The target is a replication initiation protein from Clostridium tagluense, possibly a single domain of it: MDKSITFNSNYSCRIYELLKQYEGIEQITISIDALRTMFCIQPYEYSRYNDFKRKVLLQAQKEINLDKTDISLDFKEIKTGRKVTSIKFYIKL

The starting binder is a nanobody, numbered sequentially along its chain: QVQLQESGGGLVQPGGSLRLSCAASGSVRGILFIGWYRQTPGNQRELVATILVGGSTDYADSLKGRFTISRENAENTVYLQMNSLKPEDTAIYYCKYELLGPNGYDEAYWGQGTQVTVSS

Backbone model:
Amino acid sequence: MDKSITFNSNYSCRIYELLKQYEGIEQITISIDALRTMFCIQPYEYSRYNDFKRKVLLQAQKEINLDKTDISLDFKEIKTGRKVTSIKFYIKL
Amino acid sequence: QVQLQESGGGLVQPGGSLRLSCAASGSVRGILFIGWYRQTPGNQRELVATILVGGSTDYADSLKGRFTISRENAENTVYLQMNSLKPEDTAIYYCKYELLGPNGYDEAYWGQGTQVTVSS
């Protein structure tokens, strides 16, 4: 673990840790359910996707990209019907 | 193919302790994270604890300090140490492995559950 990088959000820390473990894979797709598990987010927390996106995904992207880390993070929403069901992360070194 | 077997549940008095085990067998590759959940009748499964492939742990807020998740990599076994048990901890406990599948999508594998009952 690179302990020199400091994030305000625990979600940023956990996303960064995961992406560093698999950085040789330039992209990874993770279901919303799996992300909620990874962050210990209960079904009743951030239950609306827009709240989850704003408080978790956008916050993590902001911190990882602005904290001058060794990676750059983008993501794309993957939908089933009209519901976002997975997030595709793009990892740029 | 991954198969999970939970064990270590049982009947315990309030204030007691139990250690749950989750043994994974088969082609366990590409672990993203492992988690413990619990479920009471009529309710959704509740997240208890997680451990990332890198070793970082996290817990449901109400359980911090009482439960500890740990992993023994050599045997693909994850543990949940439960201390200071209360009647509200009574539930079926499930482990879940989340793996990175060959298509770049995550795949979830669940155990069949082990019953924990806390009653005087």
């Amino acid at each position: 673990m690179d302990k020199s990088i400091t994030f305000n959000s625990n979600y940023s820390c956990r996303i960064y840790e995961l992406l560093k473990q698999y950085e040789g894979i330039e992209q990874i797709t993770i279901s919303i359910d799996a992300l909620r598990t990874m962050f210990c987010i209960q079904p009743y927390e951030y239950s609306r996707y827009n709240d989850f996106k704003r408080k978790v995904l956008l916050q993590a992207q902001k911190e990882i990209n602005l904290d001058k880390t060794d990676i750059s993070l983008d993501f794309k929403e993957i939908k089933t019907g009209r519901k976002v069901t997975s997030i595709k992360f793009y990892i740029k070194l | 193919q991954v198969q999970l077997q939970e064990s270590g549940g049982g009947l315990v008095q309030p204030g007691g302790s139990l250690r749950l085990s989750c043994a994974a067998s088969g082609s366990v590759r590409g672990i993203l994270f492992i988690g413990w959940y619990r479920q009471t009748p009529g309710n959704q499964r509740e997240l208890v604890a997680t451990i990332l492939v890198g070793g970082s742990t996290d817990y449901a807020d109400s359980l911090k300090g009482r439960f500890t998740i740990s992993r023994e990599n050599a045997e693909n076994t994850v543990y949940l140490q439960m201390n200071s048990l209360k009647p509200e901890d009574t539930a079926i406990y499930y482990c879940k492995y989340e793996l990175l599948g060959p298509n770049g999508y995550d795949e979830a594998y669940w155990g069949q559950g082990t019953q924990v009952t806390v009653s005087s």

The site spans helical target residues from Asn10 to Gln21 and Asp33 to Phe39, a strand from Gln27 to Ile30, and loops carrying Tyr22 and Cys40. The nanobody's CDR1 starts out near Tyr22 and Met38, CDR2 near Arg14, and CDR3 along the strand.

Every structure and binding outcome here is computed, with nothing measured in the lab. Each variant is built on the parent sequence, meaning the best design so far.

## Positions 32, 105 and 106

With methionine in place of Leu32, valine in place of Tyr105 and tyrosine in place of Asp106, predicted affinity falls far below the parent sequence's. Leu32 had rested against the target's Leu18 and Tyr22, Tyr105 against its Thr29, and Asp106 had hydrogen-bonded to its Thr29 and Ser31. The variant has no reliable modelled arrangement, so the cause is unclear.

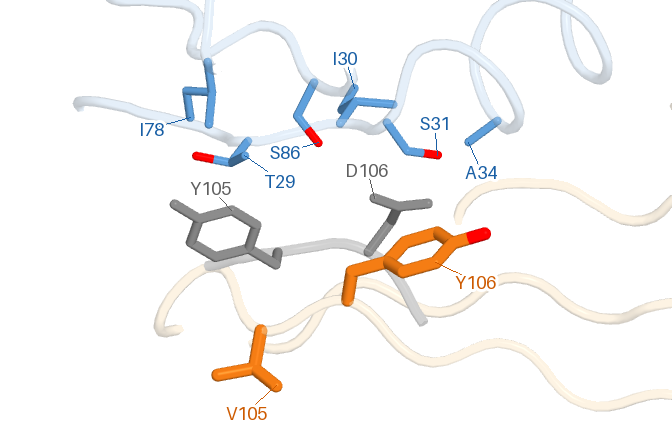
Tyrosine replacing Asp106 and valine replacing Tyr105 near the target's Thr29, Ile30 and Ser31, with old side chains gray, new ones orange and target residues blue. In every panel, a dashed line is a polar contact in that particular model; only those that persist from model to model count as bonds in the text.

## Positions 29, 30 and 58

Serine in place of Arg29, arginine in place of Gly30 and asparagine in place of Asp58 make the predicted interaction stronger. Position 29 has no stable contact either way, while Arg30 leans on the target's Tyr22 where glycine made a backbone hydrogen bond. Position 58 trades a bond to the target's Asn10 for one to its Met38 backbone, and adds contact with Phe39. Asparagine's amide can donate a hydrogen bond, unlike charged aspartate, which may help. All three mutations carry forward.

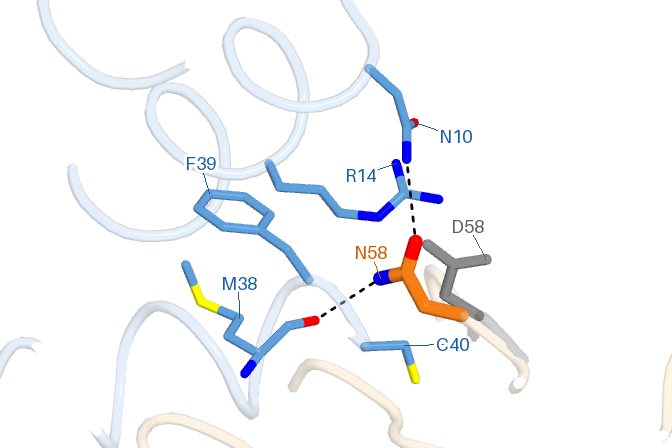
Asparagine replacing Asp58 among the target's Asn10, Arg14, Met38, Phe39 and Cys40.

## Positions 32, 52 and 100

For glutamate in place of Leu32, tyrosine in place of Leu52 and phenylalanine in place of Leu100, computed affinity declines sharply. The leucines had touched the target's Leu18, Met38 and Ile28 respectively, all hydrophobic. The new complex is too uncertain to read, though a charge beside Leu18 could be costly.

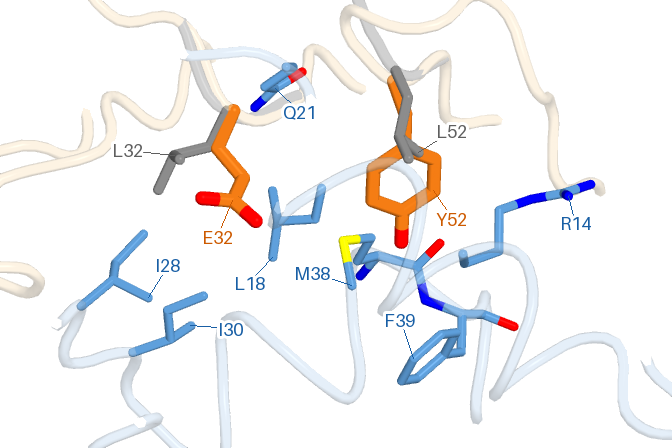
Tyrosine replacing Leu52 and glutamate replacing Leu32, overlaid on the parent's pose near the target's Arg14, Leu18 and Met38.

## Positions 31, 33 and 104

In silico, arginine in place of Ile31, methionine in place of Phe33 and aspartate in place of Gly104 lower affinity. Position 31 loses a backbone bond to the target's Gln21, and Met33 no longer reaches its Ala34, perhaps for want of a broad ring. Asp104 keeps the backbone pairing with the target's Thr29 and adds contact with Ile25.

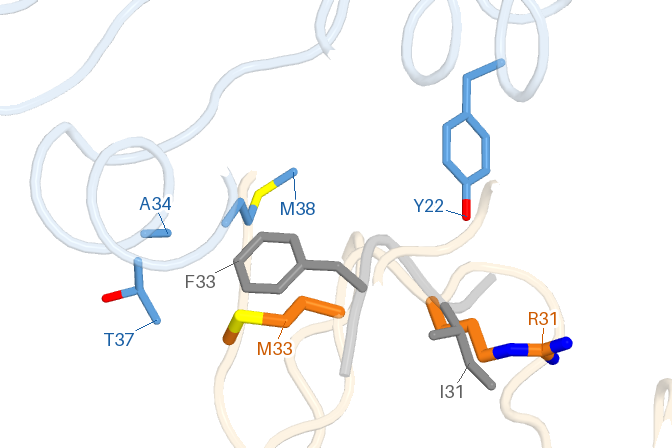
Methionine replacing Phe33 and arginine replacing Ile31 beside the target's Tyr22, Ala34, Thr37 and Met38.

## Positions 32, 50 and 105

Isoleucine in place of Leu32, aspartate in place of Thr50 and histidine in place of Tyr105 make the modelled interaction much weaker. No trustworthy structure emerges. Thr50 had touched the target's Thr37 and bonded to its Met38 backbone, a role aspartate may fill poorly without threonine's hydroxyl and methyl.

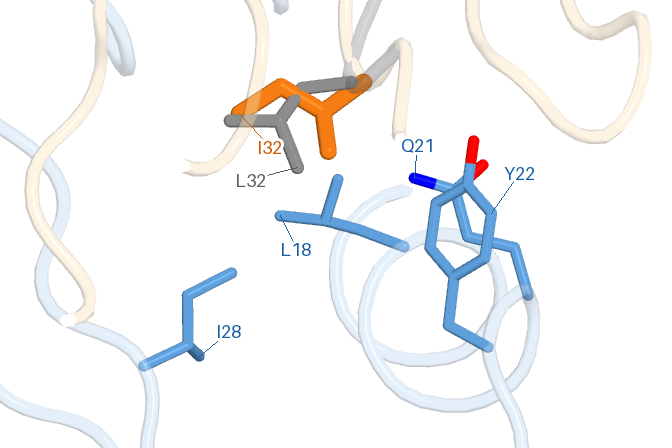
Isoleucine replacing Leu32, overlaid on the parent's pose near the target's Leu18, Gln21 and Tyr22.

## Positions 52, 58 and 106

For isoleucine in place of Leu52, valine in place of Asn58 and tyrosine in place of Asp106, predicted affinity drops steeply. The binder's placement is uncertain, but valine's side chain cannot reproduce asparagine's hydrogen bond to the target's Met38 backbone, and tyrosine may crowd the target's strand.

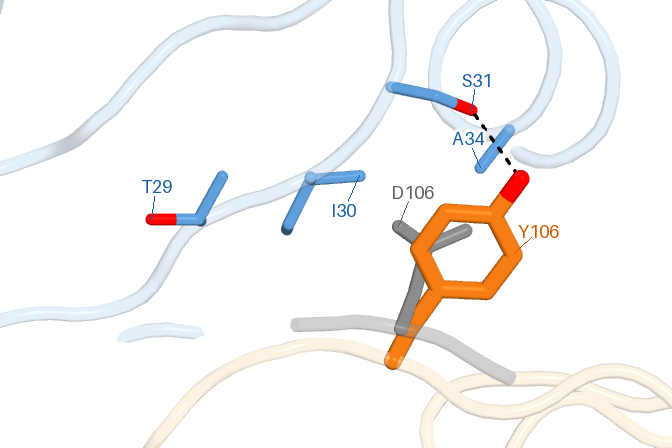
Tyrosine replacing Asp106 beside the target's Thr29, Ile30 and Ser31.

## Positions 104, 105 and 106

In silico, leucine in place of Gly104, arginine in place of Tyr105 and proline in place of Asp106 leave affinity far below the parent sequence's. Gly104 and Asp106 had paired with the backbone of the target's Thr29. Proline lacks a backbone NH and could disrupt that pairing, although no dependable structure confirms it.

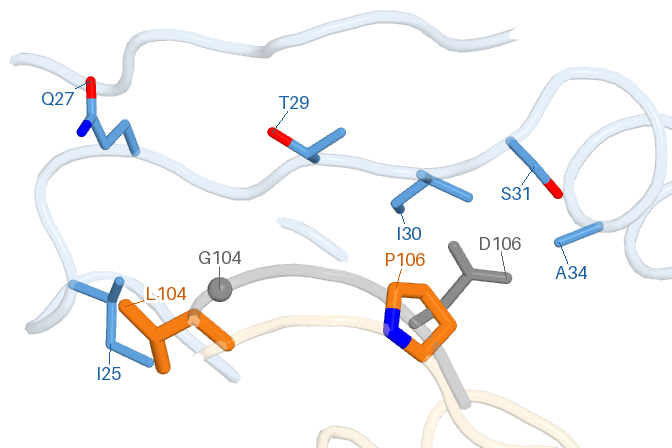
Proline replacing Asp106 and leucine replacing Gly104 along the target's Gln27, Thr29 and Ile30.

## Positions 30, 52 and 106

Asparagine in place of Arg30, valine in place of Leu52 and arginine in place of Asp106 greatly weaken the predicted interaction. The docking is unresolved. The shorter side chains might fall short of the target's Tyr22 and Met38, while arginine adds bulk beside its Ile30.

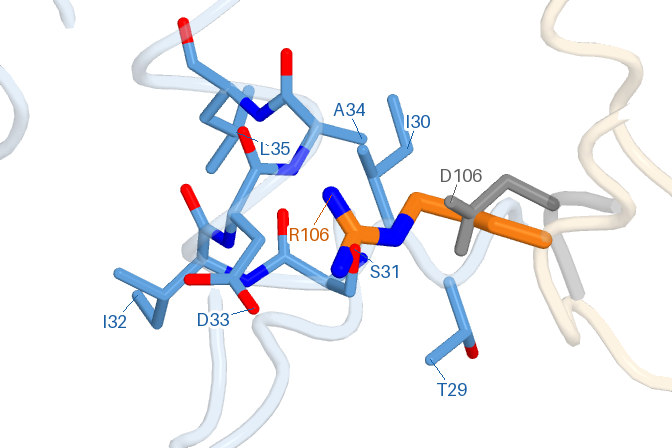
Arginine replacing Asp106, overlaid on the parent's pose near the target's Thr29, Ile30 and Ser31.

## Positions 52, 56 and 105

For tyrosine in place of Leu52, glutamate in place of Ser56 and tryptophan in place of Tyr105, computed affinity declines. Glu56 forms a salt bridge with the target's Arg14, and Trp105 still touches its Thr29. But positions 52 and 56 both lose the target's Glu17, and the binder's Thr50 loses its hold on Thr37 and Met38. The salt bridge apparently cannot offset these losses.

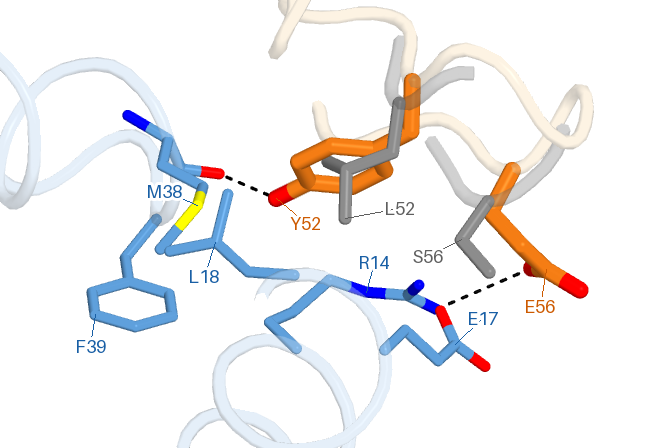
Tyrosine replacing Leu52 and glutamate replacing Ser56 near the target's Arg14, Glu17 and Met38.

## Positions 33, 52 and 56

In silico, asparagine in place of Phe33, arginine in place of Leu52 and glutamine in place of Ser56 cut affinity severely. No clear binding arrangement remains. Plausibly, the target's Met38 loses hydrophobic cover from both Phe33 and Leu52, and the new arginine repels its Arg14.

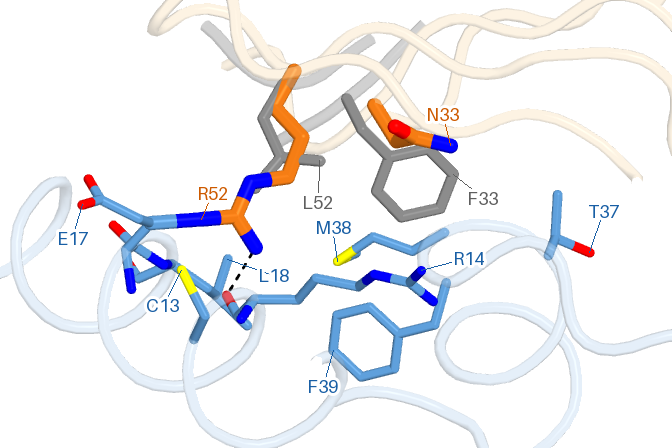
Arginine replacing Leu52 and asparagine replacing Phe33 around the target's Arg14, Thr37 and Met38.

## Positions 58, 98 and 100

Tyrosine in place of Asn58, phenylalanine in place of Glu98 and isoleucine in place of Leu100 make the predicted interaction weaker. Tyr58 gains contact with the target's Arg14 but gives up the bond to its Met38 backbone. Phe98 extends from the target's Ala34 to Thr37, while Ile100 only grazes the Ile28 that leucine rested on. The added ring contacts seem not to compensate.

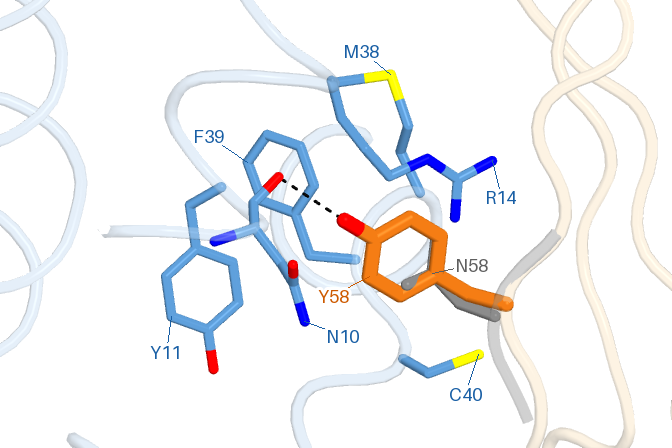
Tyrosine replacing Asn58 among the target's Arg14, Met38, Phe39 and Cys40.

## Positions 31, 32 and 98

For leucine in place of Ile31 and tyrosine in place of both Leu32 and Glu98, modelled affinity falls sharply. Tyr32 adds contacts with the target's Tyr22 and Ile30, and Tyr98 hydrogen-bonds to its Asp33 and Thr37. Yet position 31 loses its bond to the target's Gln21, and Asp106 its backbone pairing with Thr29. The rings may be nudging CDR3 off the strand.

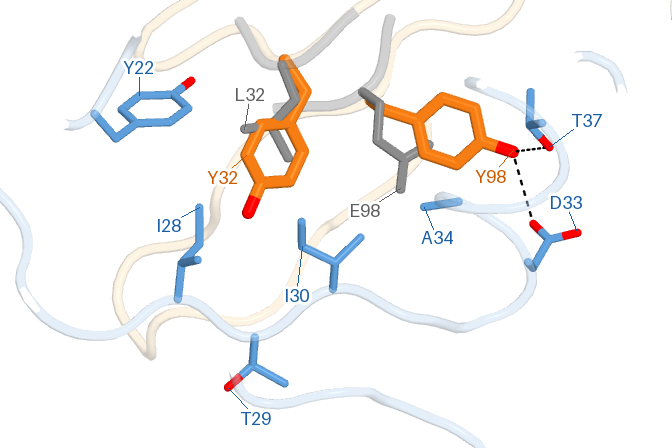
Tyrosines replacing Leu32 and Glu98 near the target's Tyr22, Ile30, Asp33 and Thr37.

## Positions 53, 59 and 106

In silico, arginine in place of Val53, phenylalanine in place of Tyr59 and alanine in place of Asp106 improve affinity. Valine had simply touched the target's Gln21, whereas Arg53 hydrogen-bonds to Gln21 and Tyr22 and lies against the latter, a likely benefit of a long, polar side chain. Position 59 only brushes the target's Cys40 either way. Ala106 loses the bonds to the target's Ser31 but keeps the Thr29 pairing and Ile30 contact. All three mutations join the parent sequence.

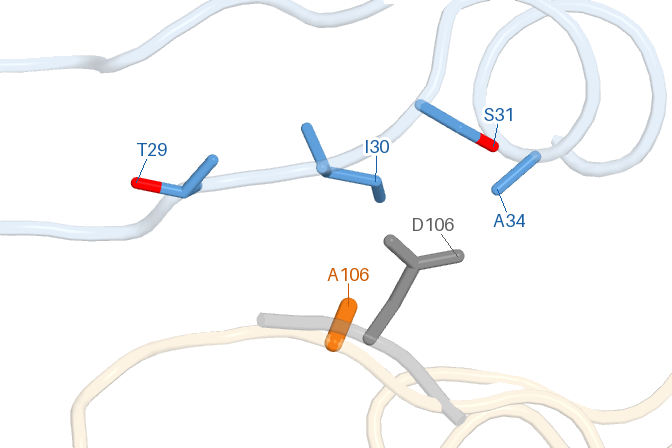
Alanine replacing Asp106 beside the target's Thr29, Ile30 and Ser31.

## Positions 31, 34 and 98

Leucine in place of Ile31, valine in place of Ile34 and isoleucine in place of Glu98 strengthen the predicted interaction. Leu31 keeps the backbone bond to the target's Tyr22, and position 34 still makes no lasting contact. Ile98 meets the target's Ala34 as glutamate did, but a nonpolar side chain probably suits that methyl group better. Nearby, the binder's Ser29 and Leu32 engage Tyr22, and Phe33 reaches Leu18. These mutations carry forward too.

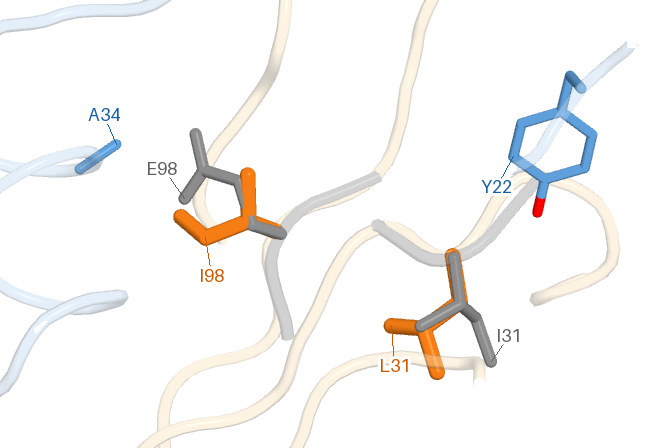
Leucine replacing Ile31 and isoleucine replacing Glu98 near the target's Tyr22 and Ala34.

## Positions 53, 58 and 105

For proline in place of Arg53 and glycine in place of both Asn58 and Tyr105, computed affinity plunges. The complex cannot be modelled reliably, but the mutations remove side chains that had engaged the target's Tyr22, Met38 and Thr29, and glycines may also loosen the loops.

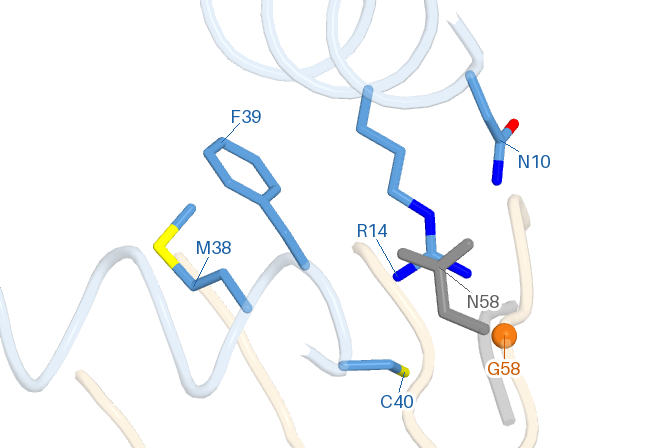
Glycine replacing Asn58 near the target's Asn10, Arg14, Met38 and Phe39.

## Positions 32, 56 and 105

In silico, arginine in place of Leu32, alanine in place of Ser56 and asparagine in place of Tyr105 reduce affinity drastically. Without a credible structure, the causes are guesses: a charge arrives beside the target's Leu18, the hydroxyl that bonded to its Glu17 disappears, and its Thr29 loses an aromatic neighbor.

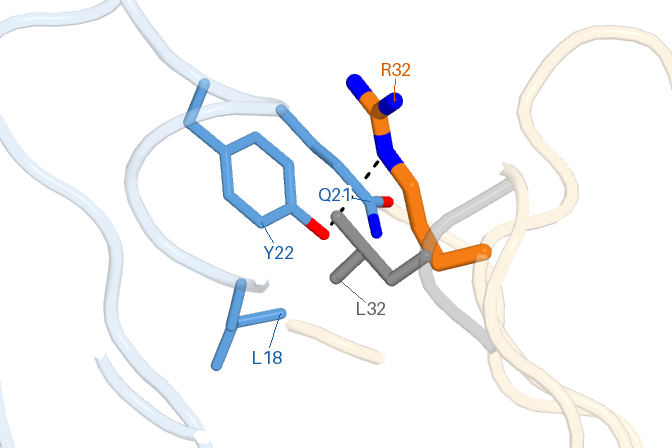
Arginine replacing Leu32 beside the target's Leu18, Gln21 and Tyr22.

## Positions 30, 33 and 53

Lysine in place of Arg30, methionine in place of Phe33 and valine in place of Arg53 weaken the modelled interaction. Lys30 sits more firmly against the target's Tyr22. However, Met33 loses the target's Leu18, Ile30 and Ala34, and Val53 keeps only a nonpolar contact with its Gln21. Both losses probably matter.

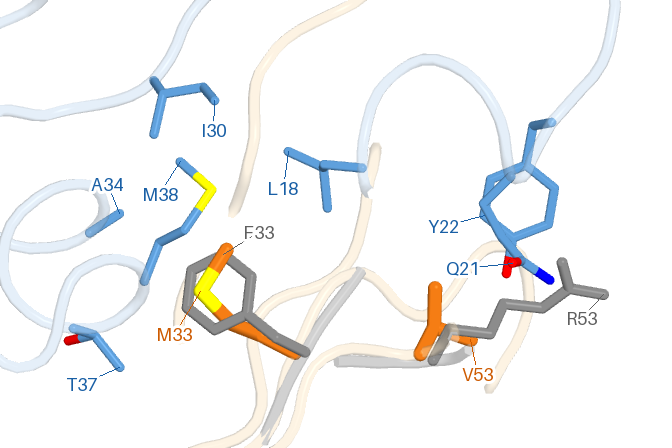
Methionine replacing Phe33 and valine replacing Arg53 near the target's Leu18, Gln21, Tyr22 and Ala34.

## Positions 29, 56 and 58

For isoleucine in place of Ser29 and glutamine in place of both Ser56 and Asn58, predicted affinity declines steeply. Ile29 loses the backbone bond to the target's Tyr22, and Gln56 keeps its Glu17 but loses Arg14. Of asparagine's target partners, Gln58 retains only Cys40, suggesting that the same amide on a longer side chain no longer fits.

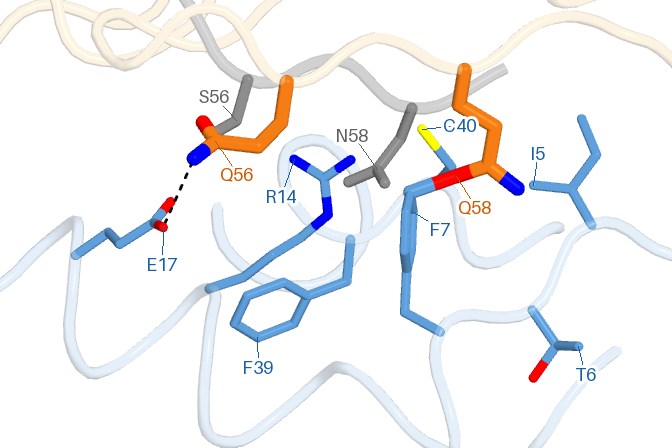
Glutamines replacing Asn58 and Ser56 near the target's Arg14, Glu17, Phe39 and Cys40.

## What the target wants

The best design carries Ser29, Arg30, Leu31, Val34, Arg53, Asn58, Phe59, Ile98 and Ala106, and is predicted to bind far better than the start, with a confidently modelled interface: QVQLQESGGGLVQPGGSLRLSCAASGSVSRLLFVGWYRQTPGNQRELVATILRGGSTNFADSLKGRFTISRENAENTVYLQMNSLKPEDTAIYYCKYILLGPNGYAEAYWGQGTQVTVSS

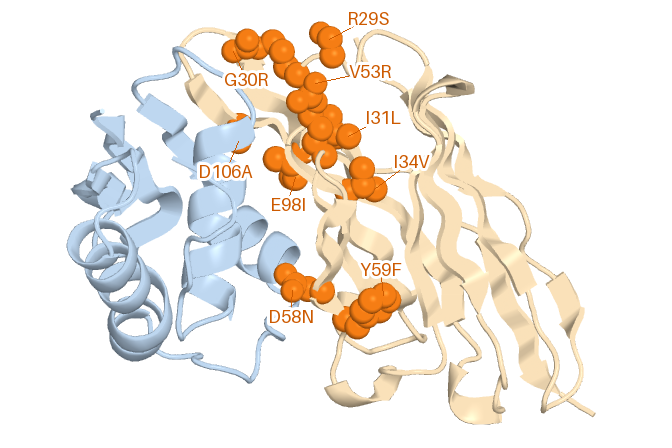
The final complex, with the target pale blue, the binder pale orange and side chains that differ from the start as orange spheres.

Because the mutations came in groups, the lessons for single positions are inferences. The predictions favor a hydrophobic center, with the binder's Leu32, Phe33 and Leu52 covering the target's Leu18 and Met38, and Ile98 and Leu100 meeting its Ala34 and Ile28. Every variant that alters position 32, 33 or 52 fares worse.

Around that center, they favor well-sized polar side chains: Arg53 for the target's Gln21 and Tyr22, Ser56 for its Glu17, Asn58 for its Asn10 and Met38 backbone, and Thr50 for its Thr37. In CDR3, they favor backbone pairing with the target's Thr29 through Gly104 and a small residue at 106, with tyrosine between them.

The changes to avoid, on these predictions, are charges at 32 or 52, aromatic rings at 98, bulk or proline at 106, and new contacts that come at the cost of the existing backbone hydrogen bonds.